# Fitting a nanobody to an iron-sulfur subunit

How can a binder cover greasy side chains while satisfying the charges and backbone polar groups between them? That was the problem at this site on the cytochrome b6-f complex iron-sulfur subunit of Mucispirillum schaedleri, where phenylalanine, leucine and isoleucine lay among lysines and glutamates.

Target: MQVLLSKLKRRSLLKLLWLAPFAALYKYLIPKVKKENFISVPLAALPFKGAYLIKDKHTGIIKNNEGIKVFSISCTHLGCVLNVENDKFICPCHGSVFDLEGSVLKGPALKPLKHLEYKIENENIIVYI

Starting nanobody (VHH): QVQLVETGGGLVQPGGSLKLSCAASGSISNIALVGWYRQAPGKQRELVATMTSAGNAQSEDSVKGRFTISRDNAKNTVYLQMNSLKPEDTAVYYCNAIPYGDPGGPYWGQGTQVTVSS

The predicted pose of the binder on its target:
């Protein structure tokens, strides 16, 4: 009886050791999760209206007269990070100016700001960058 | 797709009250952010009040203490209670909805006229 129970315990341990290569194969066979670059911001952190800037991610979230819009705040001239002053985007590098709809008001930039897609989940705004 | 219809506008004397309603065709529980906007003649549309599905409400300073946004999920309706109305509150009032997830939008109603006049 004691030897048989010892053999069953050893067989269970050996079966667990056989699972190790399947665990490694399983990890190899699991598709890599596509890396998505995104920012998550609580809705409560947004101002009632105006701009919420995430400068290290080159992202601006704007509440305006059309609801919520999200822009890349990389200047369309040469990619400097924009500031917001007096309800406008201002490029500190070469003086381009954009309105809060992303349209060019003053060059040298010629193209409007890039729109970023977003969704709202669990009381957060999720921005895809 | 959400369809929104505003009702409850009209003519009222200064100091009066109105309650606006915004009925949604879809479930309002799928709406992450509702808002009331207004547009006076010759002016840009402006944000008046917002509410999240969690009930977090914000409003413009000029209407704080006078206007209250609320929602009734059972009736699929958002309200704007407007008290102590002033002539400068005269505008077309629009409701707006931003749903959860990745649909288009925001969605807008057609508006309801509010006129505050002696």
């Amino acid at each position: 009886m004691q030897v048989l129970l010892s053999k069953l315990k050893r067989r269970s341990l050996l079966k667990l050791l056989w699972l190790a290569p399947f665990a490694a194969l399983y990890k190899y066979l699991i598709p890599k999760v596509k890396k998505e670059n995104f920012i998550s911001v609580p809705l409560a952190a947004l101002p009632f209206k105006g701009a919420y800037l995430i400068k290290d991610k080159h992202t601006g979230i704007i509440k305006n007269n059309e609801g919520i819009k999200v822009f890349s705040i990389s200047c369309t001239h040469l990619g400097c990070v924009l500031n917001v002053e007096n309800d406008k985007f201002i490029c500190p590098c070469h003086g381009s100016v954009f309105d809060l709809e992303g349209s060019v008001l003053k060059g040298p930039a010629l193209k409007p700001l890039k729109h970023l897609e977003y969704k709202i989940e669990n009381e957060n705004i999720i921005v895809y960058i | 797709q959400v369809q929104l219809v505003e009702t409850g506008g009209g003519l009222v004397q200064p100091g009066g009250s109105l309650k606006l309603s915004c009925a949604a065709s879809g479930s309002i529980s799928n709406i992450a952010l509702v808002g009331w906007y207004r547009q006076a003649p010759g002016k840009q549309r402006e944000l008046v009040a917002t509410m999240t599905s969690a009930g977090n409400a914000q409003s413009e300073d000029s209407v704080k203490g006078r206007f209250t946004i609320s929602r009734d999920n059972a009736k699929n309706t958002v309200y704007l209670q407007m008290n102590s109305l002033k002539p400068e509150d005269t505008a077309v009032y629009y409701c707006n909805a931003i749903p959860y997830g990745d649909p288009g939008g925001p969605y807008w109603g057609q508006g309801t006229q509010v006129t505050v006049s002696s």

All structures and outcomes here came from computation, not experiment. Residues are numbered sequentially along each chain, without an antibody numbering scheme. Each candidate carried mutations in the binder and was compared with the parent, the best design up to that point.

## CDR2 and CDR3 along the target's loops

The first candidate was Q58I/D102Y. In CDR2, Q58 had rested on target F48 and hydrogen-bonded to target K63, while D102 in CDR3 had sat near the like charge of target E117. The pair weakened predicted binding. I58 kept the F48 contact but could not hydrogen-bond, and Y102 found no lasting partner. Losing the polar contact may have outweighed any relief of repulsion.

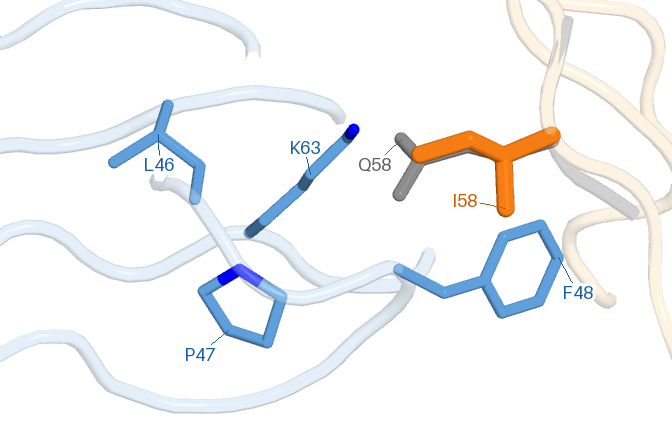
Q58I beside target L46, P47, F48 and K63, with the old side chain gray, the new one orange and target residues blue. The close-ups each come from a single predicted structure, whose polar contacts are dashed; the description keeps to bonds found in a majority of the models.

G105N changed a CDR3 glycine with no stable target contact. The modelled interaction gained strength, and this candidate became the parent. N105 only grazed target E66, so the benefit was probably indirect. Binder Y37 and Q58 gained hydrogen bonds to the target backbone and binder N56 settled against target A44, although I98 and G101 let go of target I120, and W108 of target E66.

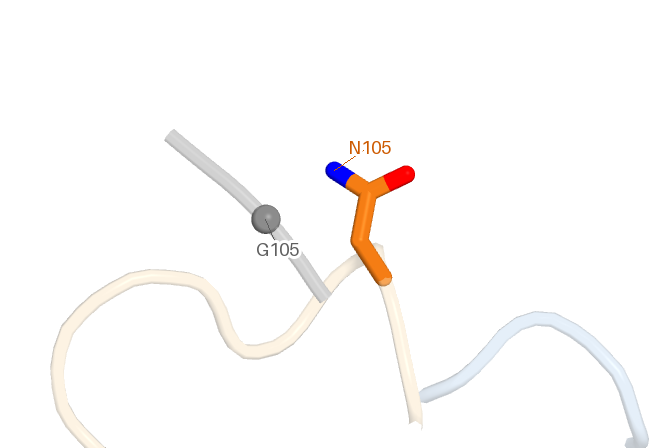
G105N, with no target residue near enough to draw.

In S59L/G104F, CDR2's S59 had brushed target F48, and CDR3's G104 had skimmed target E66, I68, K69 and Y118. With these mutations, the target was predicted to be held more weakly. L59 still hardly reached F48, while F104 lay against Y118. The contacts did not explain the loss.

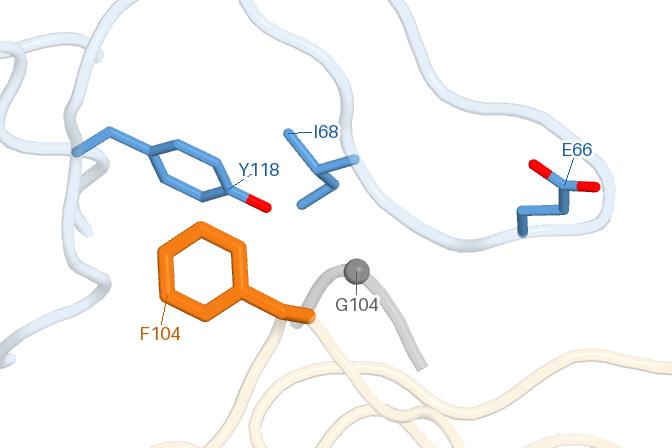
G104F with target E66, I68 and Y118.

L33I/P106Y altered CDR1's L33, in faint contact with target K63, and CDR3's P106, which lay on target E66 and G67. This sequence bound far more loosely in the model. I33 reached target L43 and I120, and Y106 hydrogen-bonded to target Y118 and the I68 backbone. However, the recently gained contacts of binder Y37 and N56 disappeared, suggesting that the new bonds came at the cost of fit elsewhere.

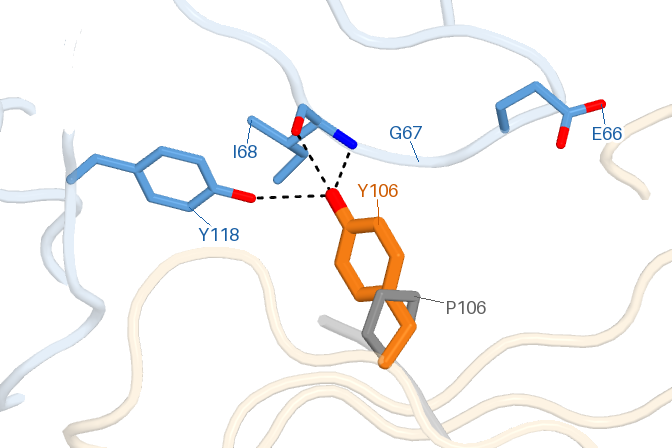
P106Y with target E66, G67, I68 and Y118, the old binder laid onto the new pose.

T50A/N56S shortened CDR2 residues: T50 had lightly touched target F48 and K63, and N56 had leaned on target A44. The computed effect on binding was detrimental. A50 no longer reached K63 and S56 merely grazed A44, so the smaller side chains probably left the surface less well covered.

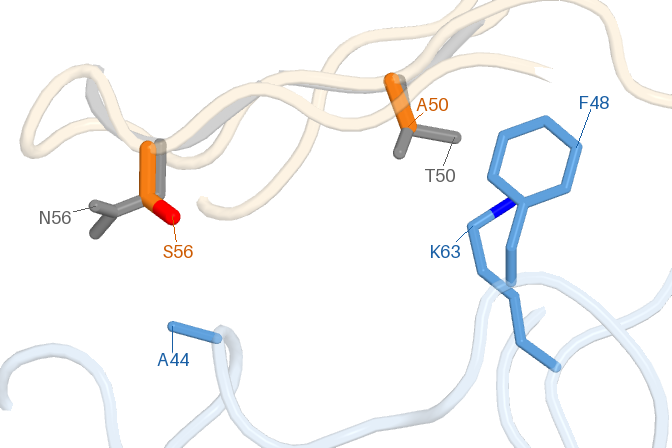
T50A/N56S with target A44, F48 and K63.

N56Y/P106A replaced the asparagine on target A44 and the proline on target E66 and G67. This binder was predicted to stick better than the parent and took its place. Y56 stayed on A44, and both A106 and binder N105 formed backbone-to-backbone hydrogen bonds with E66, while binder Q58 lost its bond to target K63. Alanine has the backbone NH that proline lacks, a plausible advantage, though this candidate could not separate the two mutations.

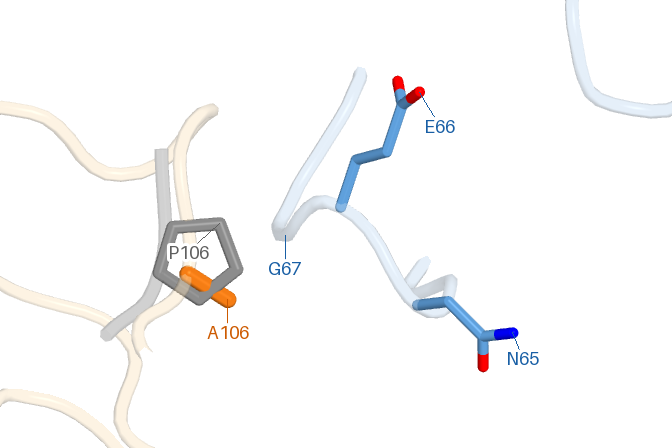
P106A with target N65, E66 and G67.

## CDR1 and the start of CDR3

V34I/P99L changed CDR1 and CDR3 residues that had no persistent contact with the target. The pair left predicted binding about as it was, and the parent stayed. Neither new side chain engaged the target, which probably explained the indifference.

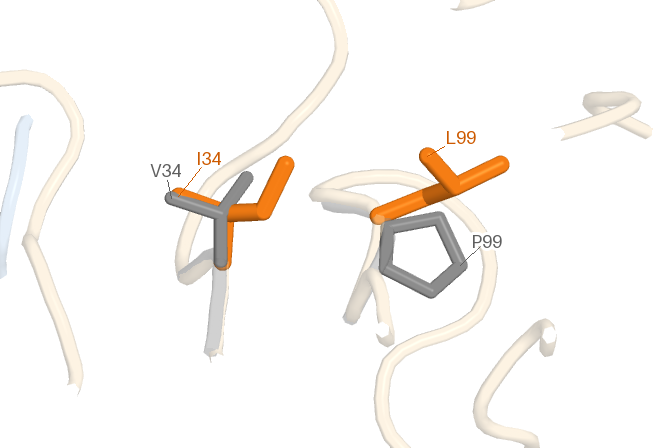
V34I/P99L, with no target residue within drawing range.

L33I/P99L paired the same proline replacement with a change to L33, which by then rested on target K63. The computed interaction gained strength, making this the new parent. I33 touched both target L43 and K63, while L99 remained out of contact. Binder Y37 and N96 engaged target N65, as G104 and N105 gave up backbone hydrogen bonds. Isoleucine's branching may have suited the patch, but it was never tested alone and had earlier lost alongside P106Y, so context evidently mattered.

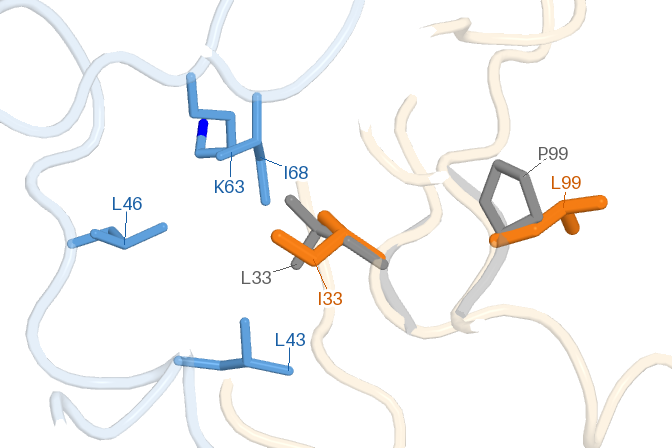
L33I/P99L with target L43, L46, K63 and I68.

Y100K replaced a CDR3 tyrosine that lay on target I120 and hydrogen-bonded to target E123. The model had the target held about equally tightly, so the mutation was not kept. K100 preserved the I120 contact and formed a salt bridge with E123, while binder A32 slipped off I120. The cost of stripping water from the charges may have offset their attraction.

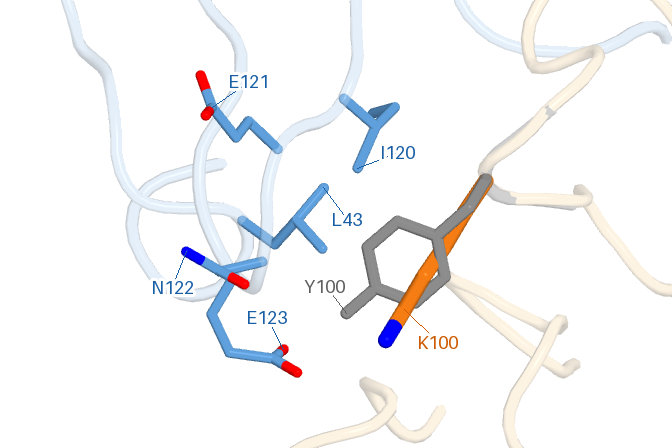
Y100K with target L43, I120, E121, N122 and E123.

Y100V/G104L changed that tyrosine along with G104, whose backbone now hydrogen-bonded to target Y118. Predicted tightness was essentially unchanged. V100 stayed on target I120 without the E123 bond, and L104 traded its hydrogen bond for side-chain contact with Y118. Nonpolar contact may have compensated for the lost bonds.

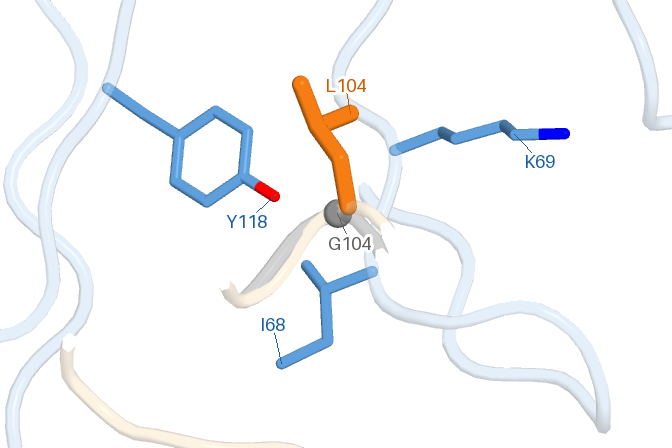
G104L with target I68, K69 and Y118.

Y100N again removed the ring spanning target I120 and E123. The computed effect was roughly neutral, and tyrosine remained. N100 scarcely touched I120 and made no bond to E123. Since lysine, valine and asparagine were all tolerated, this side chain apparently contributed little.

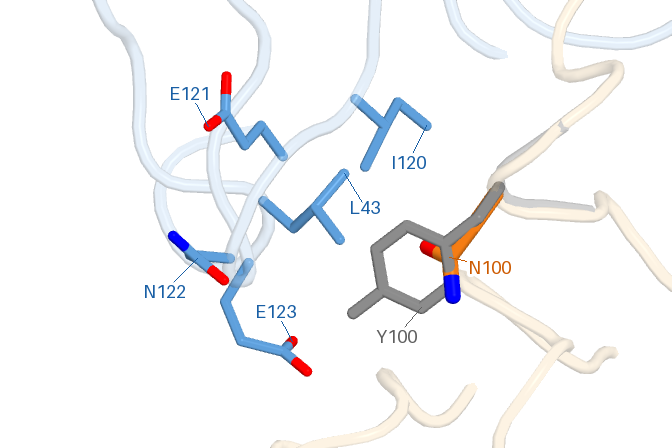
Y100N with target L43, I120, E121, N122 and E123.

## The flanks of the target's K63 strand

S59W enlarged the serine at the fringe of target F48. This binder was expected to stick about as well as the parent, which was retained. Even tryptophan only brushed F48, suggesting that the position was poorly placed to reach it.

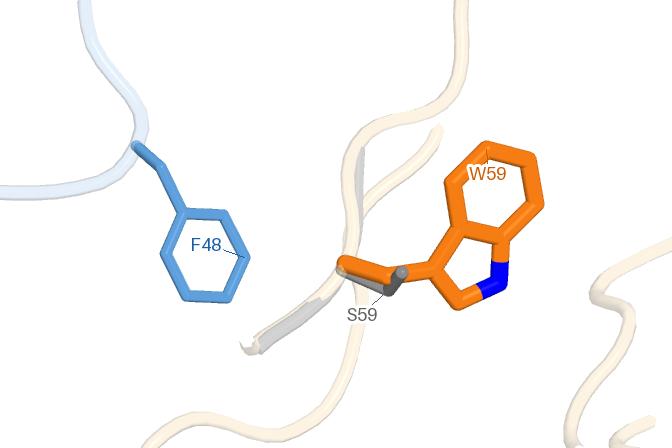
S59W with target F48.

In S53G/A106L, CDR2's S53 had hydrogen-bonded to target E123, and A106 had nestled against target E66, backbone bonded to backbone. The pair greatly weakened predicted binding. G53 still bonded to E123 through its backbone. L106 lay on target E66 and G67 without the backbone bond, and binder E60 lost its salt bridge to target K49. Leucine's bulk may have displaced the loop, though glycine could have shared the blame.

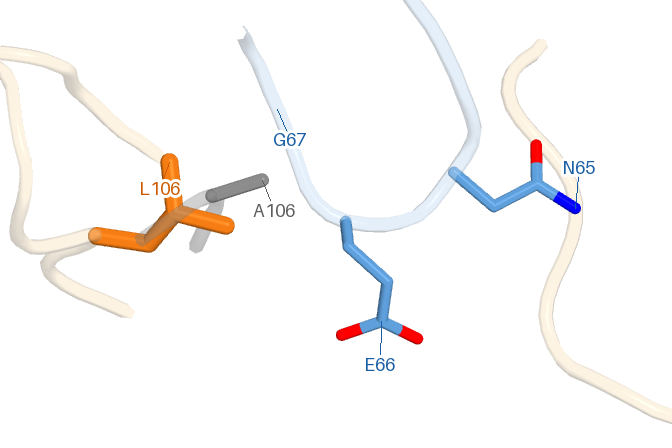
A106L with target N65, E66 and G67.

T50K/S53G removed the same serine's hydroxyl from target E123 and changed the threonine bordering target F48 and K63. The modelled interaction lost much of its strength. No reliable binding arrangement emerged, so new contacts could not be assigned. A lysine beside K63 might have brought crowding and repulsion, but S53G was again a possible contributor.

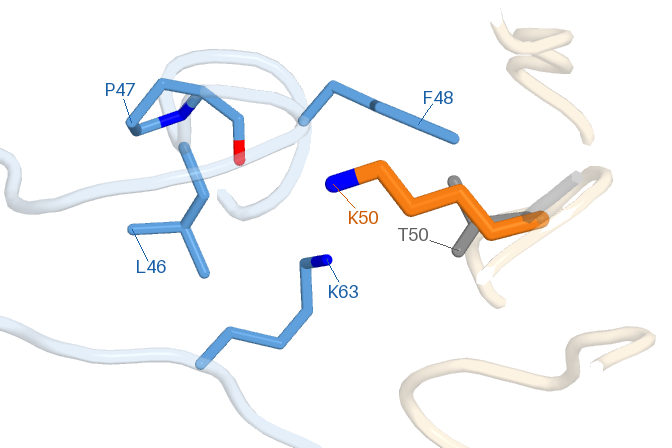
T50K with target L46, P47, F48 and K63, the variant laid onto the earlier design's pose.

I33L/I98V altered I33, on target L43 and K63, and CDR3's I98, on target K63, G67 and I68. The target was predicted to be held far more weakly. The binder shifted, with L33 moving to I68 and V98 to target I120, and binder P103 lost its backbone bond to I68. The two isoleucines may together have seated the binder around K63.

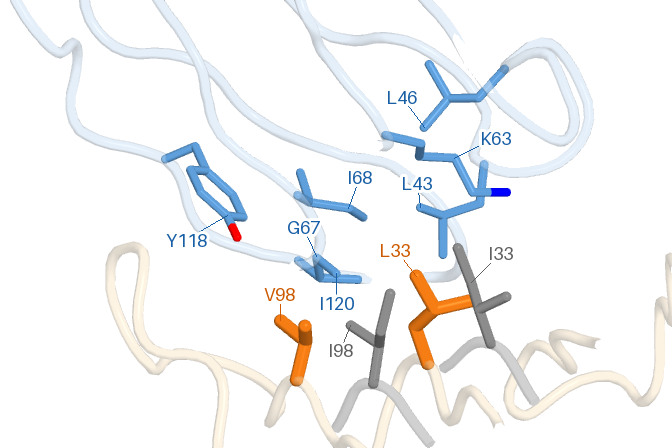
I33L/I98V with target L43, L46, K63, G67, I68, Y118 and I120.

A106P, alone, restored proline where alanine had bonded to the backbone of target E66. This sequence bound far more loosely in the model. P106 touched target E66 and G67 but could not donate a hydrogen bond, and binder N96 and W108 lost their bonds to the target N65 backbone. This isolated the value of alanine over proline, probably as an anchor for the neighboring contacts.

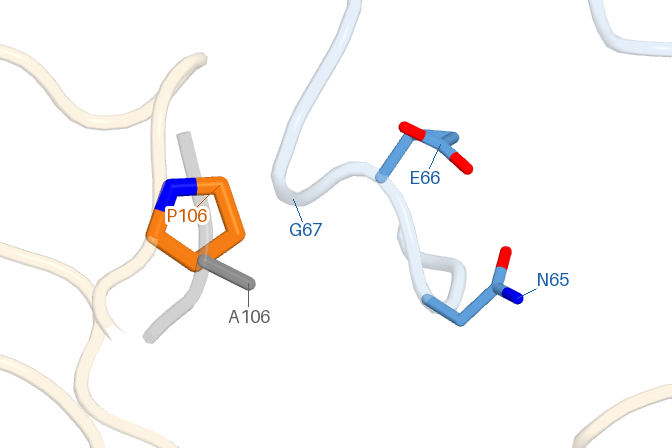
A106P with target N65, E66 and G67.

S59F/I98W put aromatic rings in place of the serine near target F48 and the isoleucine on target K63, G67 and I68. The predicted effect was detrimental. F59 remained marginal, while W98 kept the isoleucine's partners and added a hydrogen bond to the target N64 backbone. Binder A32 left target I120, and N96 lost its bond to target N65. Because tryptophan alone at 59 had been tolerated, crowding at 98 seemed the likelier cause.

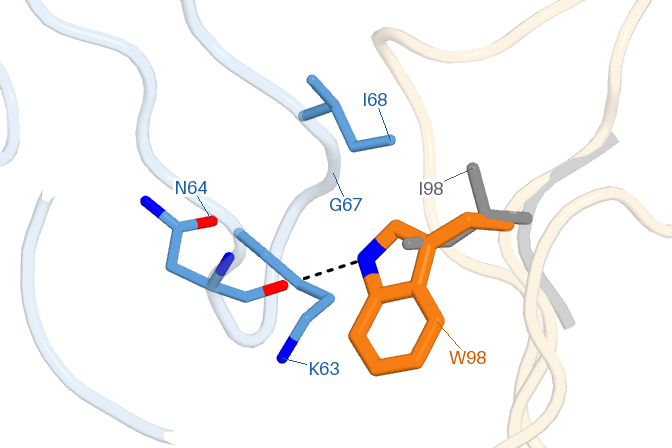
I98W with target K63, N64, G67 and I68.

## What the site asked of a binder

The best design carried L33I, N56Y, P99L, G105N and P106A. Its predicted binding was far better than that of the starting nanobody, and its interface was modelled with confidence.

Final sequence: QVQLVETGGGLVQPGGSLKLSCAASGSISNIAIVGWYRQAPGKQRELVATMTSAGYAQSEDSVKGRFTISRDNAKNTVYLQMNSLKPEDTAVYYCNAILYGDPGNAYWGQGTQVTVSS

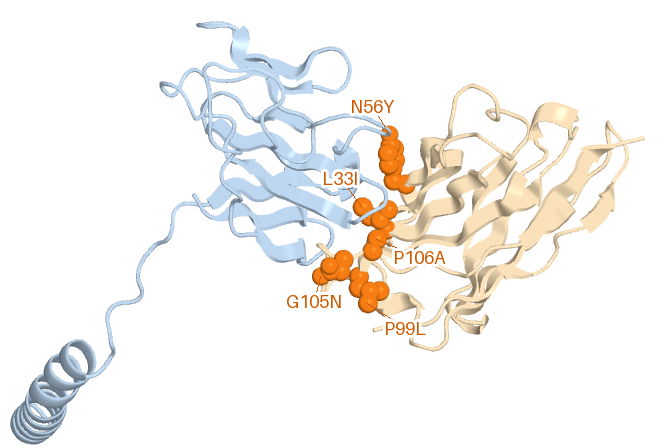
The whole final complex, with the target pale blue, the binder pale orange and the side chains that differ from the start as orange spheres.

The predictions favored a close fit to the target backbone at N65 and E66, with alanine at binder position 106 and hydrogen bonds from binder Y37, N96 and W108. They favored isoleucines at 33 and 98, covering target L43, K63 and I68, and retained tyrosine at 56 on target A44, although none of these was tested alone. Around target F48, the preferred design kept binder L47, a polar Q58, and E60 paired with target K49, while binder S53 supplied a hydroxyl to target E123.

Position 100 tolerated varied chemistry, and bulk at 59 brought no predicted gain. The clearest thing to avoid was proline at 106. Paired mutations also argued against large side chains there, resizing I98, replacing T50 and putting glycine at 53. Overall, the predictions favored side chains that fitted without disturbing their neighbors over those that simply added a bond.